User: The target is the proteolytic domain of Lon protease 2 from Hydrogenovibrio crunogenus: NQQMGTVTGLAWTSMGGATLTIEASRVHTLNRGFKLSGQLGDVMQESASIAYSYIASNLDKYKADPEFFDKAFVHLHVPDGATPKDGPSAGVTMATALLSLARNEAIKKPLAMTGELSLTGQVLPVGGIREKVIAARRVGIKELILPDENRKDYDELPDYLKEGMTLHFAKHFDDVAKLTFHI

The starting design is a 70-residue minibinder: HKTKEEEFKEKDEVEKRYNKKLKEIAKVAYEKFKKKGLLKLFERLKETLKEFFKNIIESNREKVEEKFSQ

Here is the predicted structure of the unmutated complex.
Amino acid sequence: NQQMGTVTGLAWTSMGGATLTIEASRVHTLNRGFKLSGQLGDVMQESASIAYSYIASNLDKYKADPEFFDKAFVHLHVPDGATPKDGPSAGVTMATALLSLARNEAIKKPLAMTGELSLTGQVLPVGGIREKVIAARRVGIKELILPDENRKDYDELPDYLKEGMTLHFAKHFDDVAKLTFHI
Amino acid sequence: HKTKEEEFKEKDEVEKRYNKKLKEIAKVAYEKFKKKGLLKLFERLKETLKEFFKNIIESNREKVEEKFSQ
């Protein structure tokens, strides 16, 4: 049972591939604001600011209240040890969590995702596709959203790692939003 | 001497990094809100991002100070 603002990401860390649960929540509505928590390096903090800004400036496109973040103090939690080797690969995941919160809509199916989010909403390729697929399979997640530019990395994997998997390849966050929400 | 210069440089790099990122983000967001006639929302978003980065800059500068104090 998935909660609003909660999204499963895929990370490639010093300990190998891992799934991570990213949680966005509205702390209160007394003041507006944005807080990030977890053991977060510079790259993750920058990615969170990009995700926050992108979603805030595109709420209407994704059929959410354009004033949502103006009226809320929002907390985004990224689990400890989530500093990925491959830069800002949780950007798409953080944006999805923020949109889920703003739409008051949970993701209804067990899927996981990875991807870097650009300032204009492009989904950029990441590293560690093999490790991320293995991590997803370990927890029983068989539906993934990956950057379109990582298609060859997935296709080159051994057949046993691809068995039973449903893959979606995204070029832009619009693709991700359409796959994860009723819009 | 060298240690103080390294501390200053590292703290300066923290500020430059995050201020540059803020400017990049604000530029893109500005154009989006301008097209929609929602510049008041943009100004409030910018204020939120400024505070977000201010807190990160302060925290990271303190970590640099601790690094060089030991």

Where does it sit?

Expert: Its two helices lie against a mostly helical face of the target. Target Ser49 and Tyr52 are central, beside a strand carrying Phe34 and Leu36. Acidic target residues flank them, Asp42 and Glu46 at one end and Asp60, Glu67 and Asp70 at the other. Every structure and binding outcome here is computed, and none comes from an assay.

User: Call the best design so far the template. The first step changes binder Glu24 to Trp, Leu41 to Tyr and Thr48 to Met. Does it gain or lose affinity?

Expert: It is predicted to lose a great deal, so the template stays. Binder Leu41 originally rests against target Pro66, Glu67 and Asp70, and Thr48 against target Gly33 and Tyr52, while Glu24 grazes target Leu119. The variant cannot be placed reliably. Larger side chains may crowd the interface, but no single edit can be blamed.

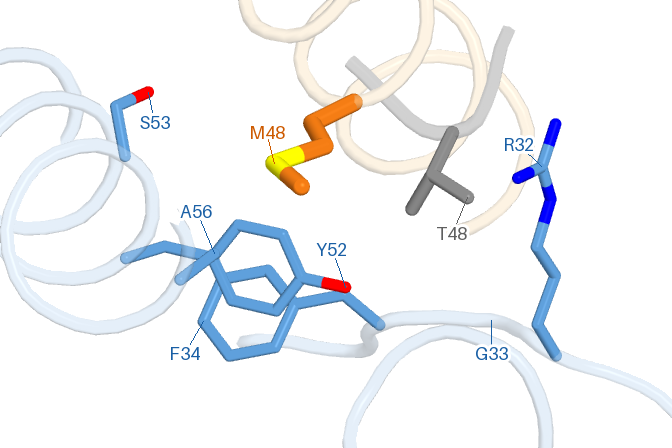
Thr48 to Met near target Gly33 and Tyr52, with the old side chain gray, the new one orange and target residues blue. Dashes in these pictures mark polar contacts in a single prediction; some don't hold up in repeat predictions, and the text doesn't count them.

User: Would you keep or drop Leu49 to Ile with Phe53 to Thr?

Expert: Drop it; predicted binding suffers badly. Binder Ile49 meets target Tyr52 and Ser53, which leucine only brushes, but Thr53 gives up the ring's contact with target Ser49. Binder Tyr18 and Lys21 also lose packing on target Asp42 and Glu46, respectively. Reshaping the center may disturb how both helices sit.

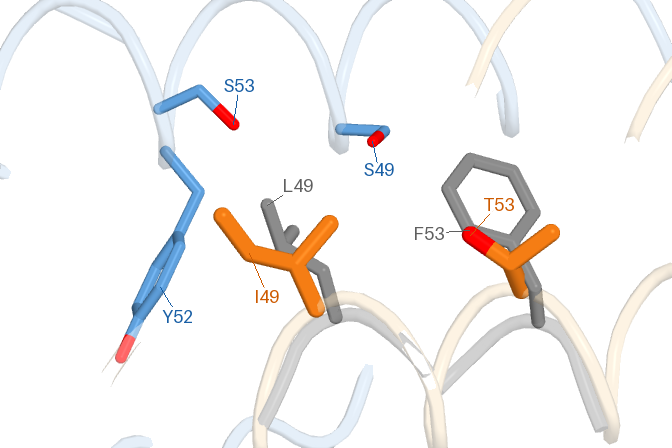
Leu49 to Ile and Phe53 to Thr beside target Ser49, Tyr52 and Ser53.

User: Do Ala29 to Met, Phe33 to Leu and Asn60 to Arg leave affinity intact?

Expert: Predicted affinity actually increases, and this becomes the template. Binder Met29 lies against target Ser53, which alanine hardly reaches, and Leu33 preserves the contact with target Ser57. Binder Arg60 turns a glancing approach to target Asp42 into a salt bridge. Fuller packing and complementary charge could both contribute, though the step does not separate them.

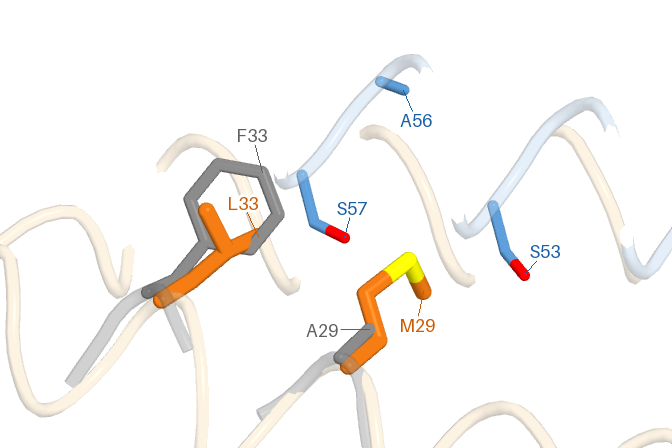
Phe33 to Leu and Ala29 to Met beside target Ser53, Ala56 and Ser57.

User: Claim: Lys9 to Glu, Lys21 to Arg and Leu38 to Lys make a better binder. Agree or disagree?

Expert: Disagree; it is predicted to be about equal, and the template stands. Binder Arg21 adds a salt bridge to target Glu46, and Lys38, in the loop, adds one to target Glu67. Binder position 9 makes no lasting contact either way. Losses elsewhere, including binder Arg44's backbone hydrogen bond to target Arg32, may offset the bridges.

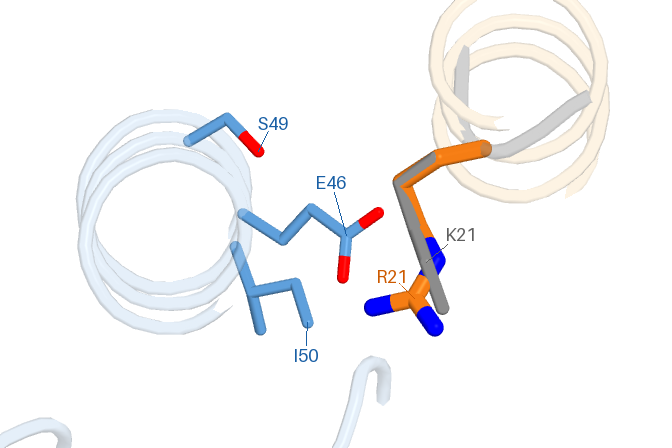
Lys21 to Arg near target Glu46, Ser49 and Ile50.

User: What happens with just Lys21 to Arg and Leu38 to Lys?

Expert: Predicted binding improves slightly, and both edits join the template. The same two bridges form, and binder Arg21 also leans on target Ile50. Positive side chains plausibly suit these acidic flanks. Only Lys9 to Glu distinguishes this from the previous variant, suggesting that it carries a small cost.

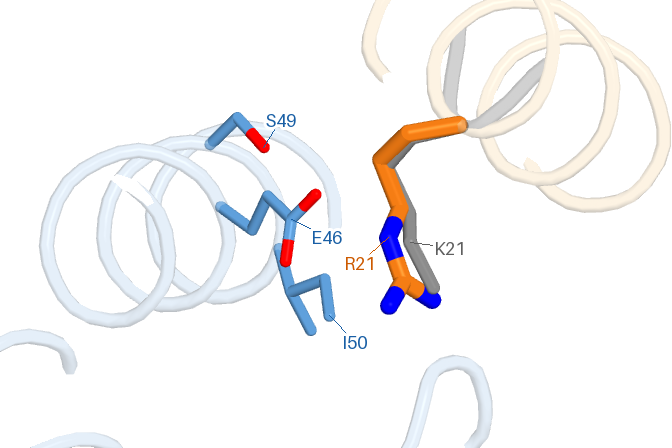
Lys21 to Arg with target Glu46, Ser49 and Ile50.

User: Does Lys11 to Val gain or lose affinity?

Expert: It gains predicted affinity and is carried forward. Neither side chain at this position in the binder's first helix holds a contact with the target, so the contacts do not explain the gain.

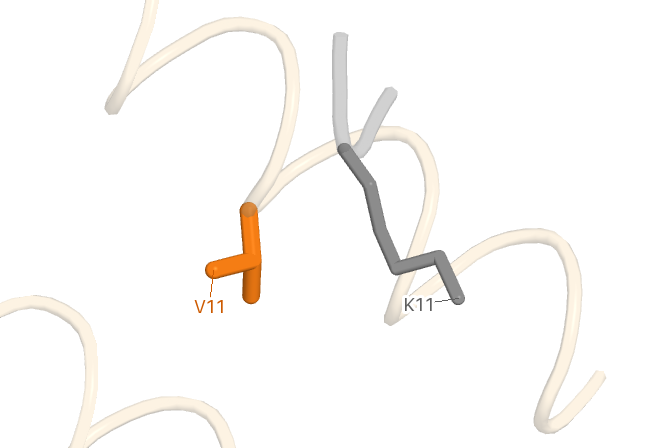
Lys11 to Val, with no target residue close enough to draw.

User: Keep or drop Val14 to His?

Expert: Either way; modelled binding hardly shifts, so valine stays. Both residues touch target Asp42, and histidine adds a hydrogen bond to it. However, binder Arg17 loses its salt bridge to that aspartate, so one polar partner may simply replace another.

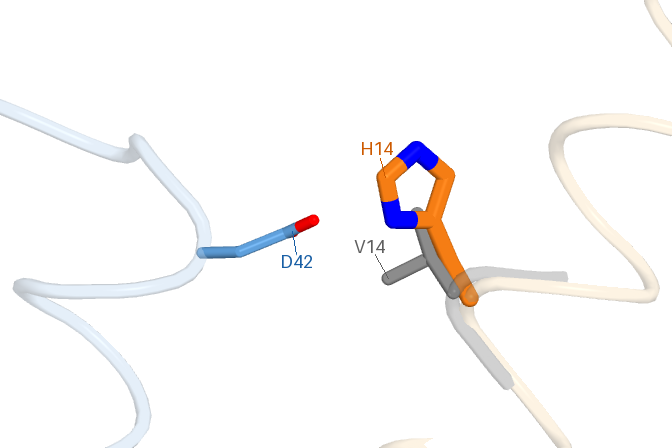
Val14 to His beside target Asp42.

User: Is affinity intact after Lys32 to Ala, Leu45 to Thr and Arg60 to Gln?

Expert: No, predicted affinity drops, and the edits are set aside. Binder Ala32 loses lysine's packing on target Ser57 and hydrogen bond to target Asn58. Binder Leu45 spans target Tyr52, Ala56 and Phe69, whereas threonine reaches only the tyrosine. Neutral Gln60 cannot keep the salt bridge to target Asp42. Any of these losses could matter.

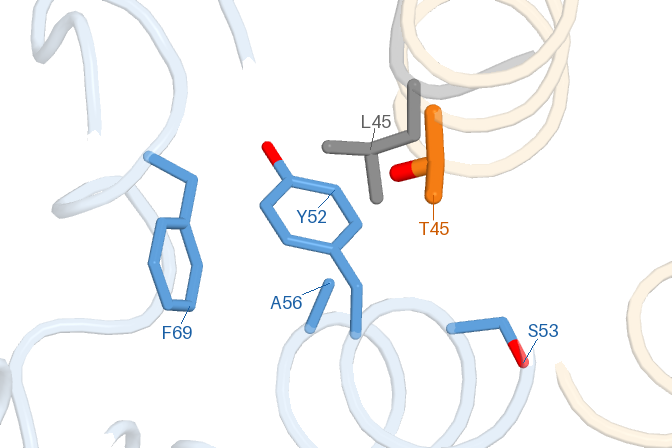
Leu45 to Thr among target Tyr52, Ala56 and Phe69.

User: Claim: Phe52 to Tyr beats the template. Agree?

Expert: Disagree; the two are computed to be about equal, and phenylalanine remains. The new ring still sits against target Phe34, Leu36 and Ser49, loses target Lys35, and hydrogen-bonds to the side chain and backbone of target Gln45. Those bonds may only repay the cost of taking a hydroxyl out of water.

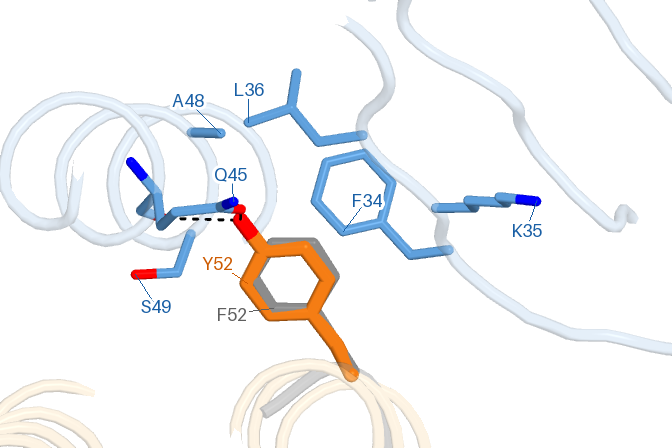
Phe52 to Tyr near target Phe34, Leu36, Gln45 and Ser49.

User: What happens when the binder carries Leu49 to Ser?

Expert: Binding is expected to deteriorate, so leucine stays. In the template it nestles against target Ser49 and Tyr52, which the small, polar serine scarcely reaches. Since this edit comes alone, it suggests that nonpolar packing matters at this position.

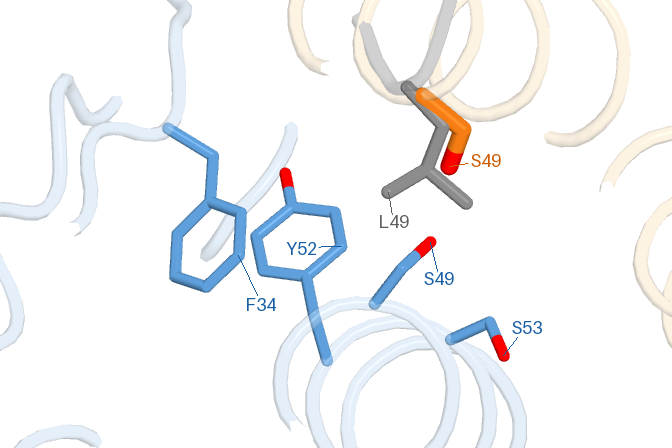
Leu49 to Ser beside target Ser49 and Tyr52.

User: Does Tyr18 to Lys with Phe53 to Leu gain or lose affinity?

Expert: Neither, by prediction, and the template is unchanged. Binder Tyr18 hydrogen-bonds to target Asp42 and lies across target Asp42, Gln45 and Glu46. Lysine substitutes a salt bridge to the aspartate and a hydrogen bond to the glutamine. Binder Leu53 loses touch with target Ser49, as threonine does, so that loss alone probably does not explain the earlier large drop.

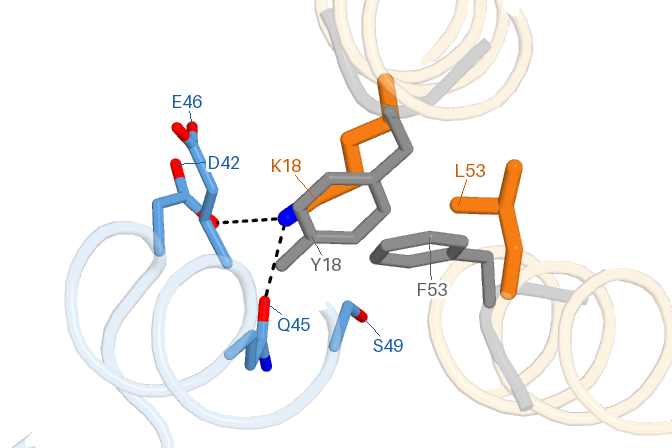
Tyr18 to Lys and Phe53 to Leu near target Asp42, Gln45, Glu46 and Ser49.

User: Would you keep Ile56 to Asp?

Expert: Keep it; predicted binding improves slightly, making this the template. Aspartate retains the packing on target Gln45 and adds a hydrogen bond to it, while binder Arg60 gains one to the backbone of target Leu40. A hydrogen-bond acceptor seems to suit the glutamine's amide, although binder Arg17 loses its hold on target Glu46.

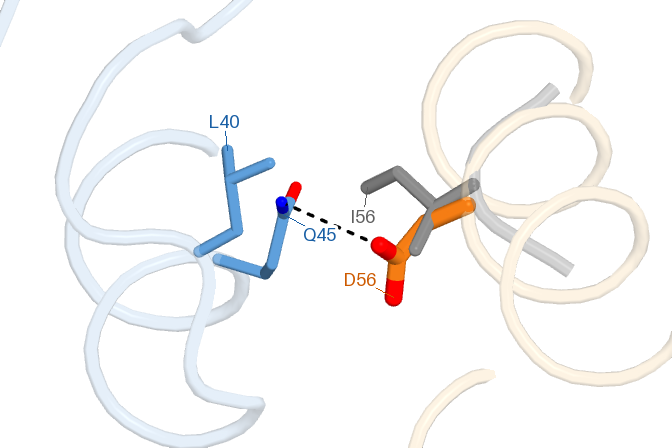
Ile56 to Asp near target Leu40 and Gln45.

User: Do Lys38 to Tyr and Leu49 to Tyr leave affinity intact?

Expert: No, computed affinity falls sharply, and neither is kept. In the template, binder Lys38 touches target Pro66 and pairs with target Glu67, while Leu49 fits against target Ser49 and Tyr52. No trustworthy arrangement emerges for the variant, so lost charge in the loop and crowding at the center are only possible explanations.

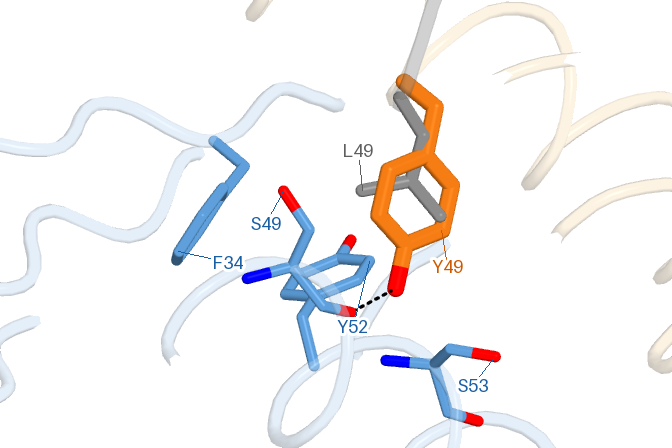
Leu49 to Tyr near target Phe34, Ser49 and Tyr52.

User: Claim: Phe52 to Trp makes a better binder. Agree or disagree?

Expert: Disagree; it is predicted to bind worse and is dropped. Tryptophan keeps target Phe34 and Ser49, reaches target Ala48 and Tyr52, and hydrogen-bonds to target Gln45. Yet it leaves target Leu36, and binder Thr48 loses its contact with target Tyr52. The double ring may be too bulky for a site that accepts phenylalanine or tyrosine.

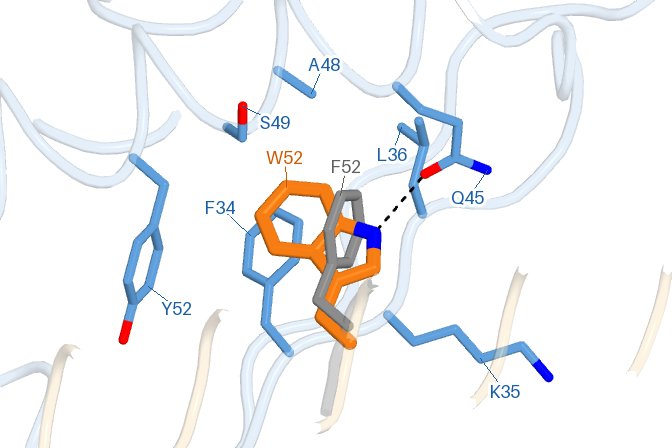
Phe52 to Trp among target Phe34, Leu36, Ala48 and Tyr52.

User: What happens with Arg17 to His and Phe52 to Thr?

Expert: Modelled binding deteriorates, so the template holds. Binder His17 trades arginine's salt bridge with target Asp42 for packing and a hydrogen bond on target Glu46. Binder Thr52 touches target Phe34 and bonds to its backbone, but no longer covers target Leu36, Gln45 or Ser49. Threonine may be too small, though either edit could be responsible.

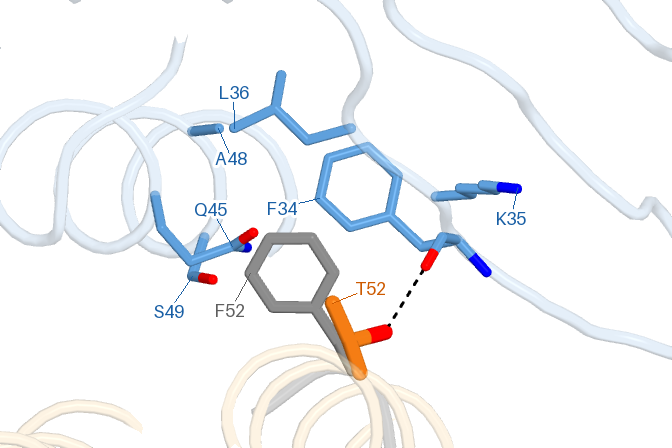
Phe52 to Thr near target Phe34, Leu36, Gln45 and Ser49.

User: Does Leu41 to Arg with Arg60 to Gln gain or lose affinity?

Expert: It loses predicted affinity and is not adopted. Binder Arg41 keeps leucine's contact with target Asp70, adding a salt bridge there and a hydrogen bond to the backbone of target Pro66. Binder Gln60, however, lets go of target Leu40 and Asp42. Both steps containing Arg60 to Gln fare worse, which hints at arginine's value without isolating it.

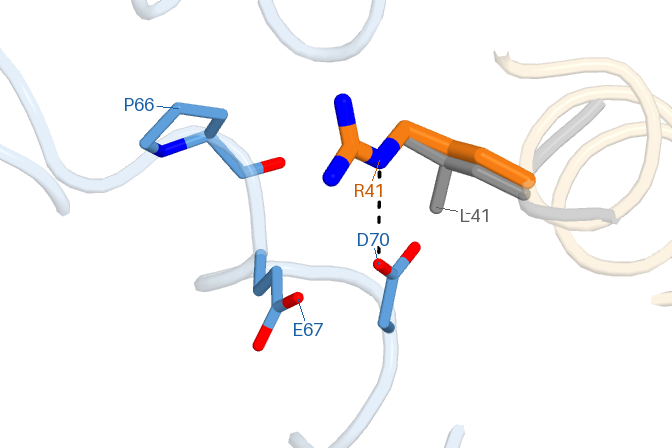
Leu41 to Arg beside target Pro66, Glu67 and Asp70.

User: Keep or drop Ile25 to Tyr with Arg44 to Trp?

Expert: Drop it; predicted binding suffers severely. Binder Ile25 sits against target Ser49 and Leu119. Binder Arg44 bridges to target Asp70 and lies along target Arg32, to which its backbone hydrogen-bonds. The variant has no dependable modelled placement. The rings may not fit, and tryptophan cannot supply the salt bridge.

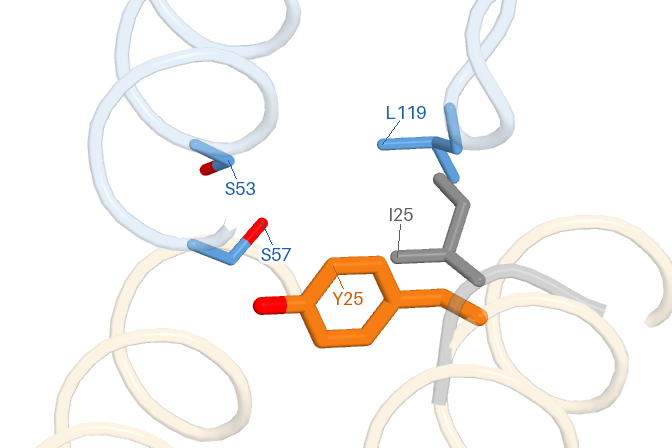
Ile25 to Tyr near target Ser53, Ser57 and Leu119, with the old binder laid onto the new pose.

User: Which design is best overall?

Expert: The template that includes Ile56 to Asp, which is predicted to bind far better than the start: HKTKEEEFKEVDEVEKRYNKRLKEIAKVMYEKLKKKGKLKLFERLKETLKEFFKNDIESRREKVEEKFSQ

It also carries Lys11 to Val, Lys21 to Arg, Ala29 to Met, Phe33 to Leu, Leu38 to Lys and Asn60 to Arg, and its interface is modelled with confidence.

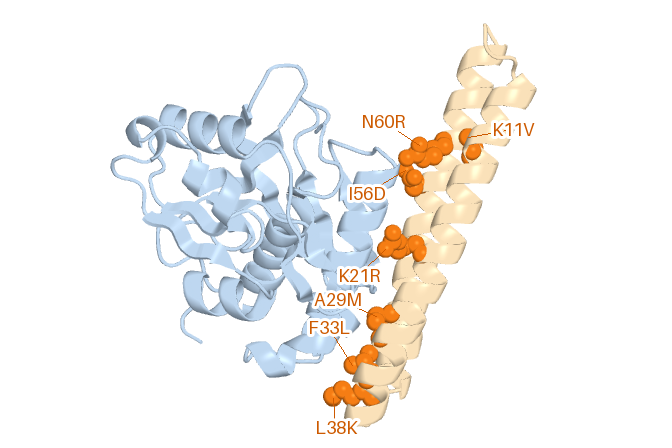
The final complex, with the target pale blue, the binder pale orange and side chains that differ from the start as orange spheres.

User: What does this target want from a binder?

Expert: The predictions favor a closely fitted nonpolar center. Binder position 52 does best with phenylalanine or tyrosine against target Phe34 and Leu36, and position 49 with leucine against target Ser49 and Tyr52. Binder Ile25, Met29 and Leu45 extend that packing, though their support comes from combined edits.

Around the center, they favor positive side chains facing acids: binder Arg17 and Arg60 at target Asp42, Arg21 at target Glu46, Lys36 at target Asp60, Lys38 at target Glu67 and Arg44 at target Asp70. Binder Asp56 offers a small predicted gain beside target Gln45, and Val11 a clearer but unexplained one.

They argue against small polar residues in the center, tryptophan at binder position 52, and several bulky replacements at once. Extra hydrogen bonds or salt bridges do not reliably raise predicted affinity, especially when existing contacts are lost in exchange.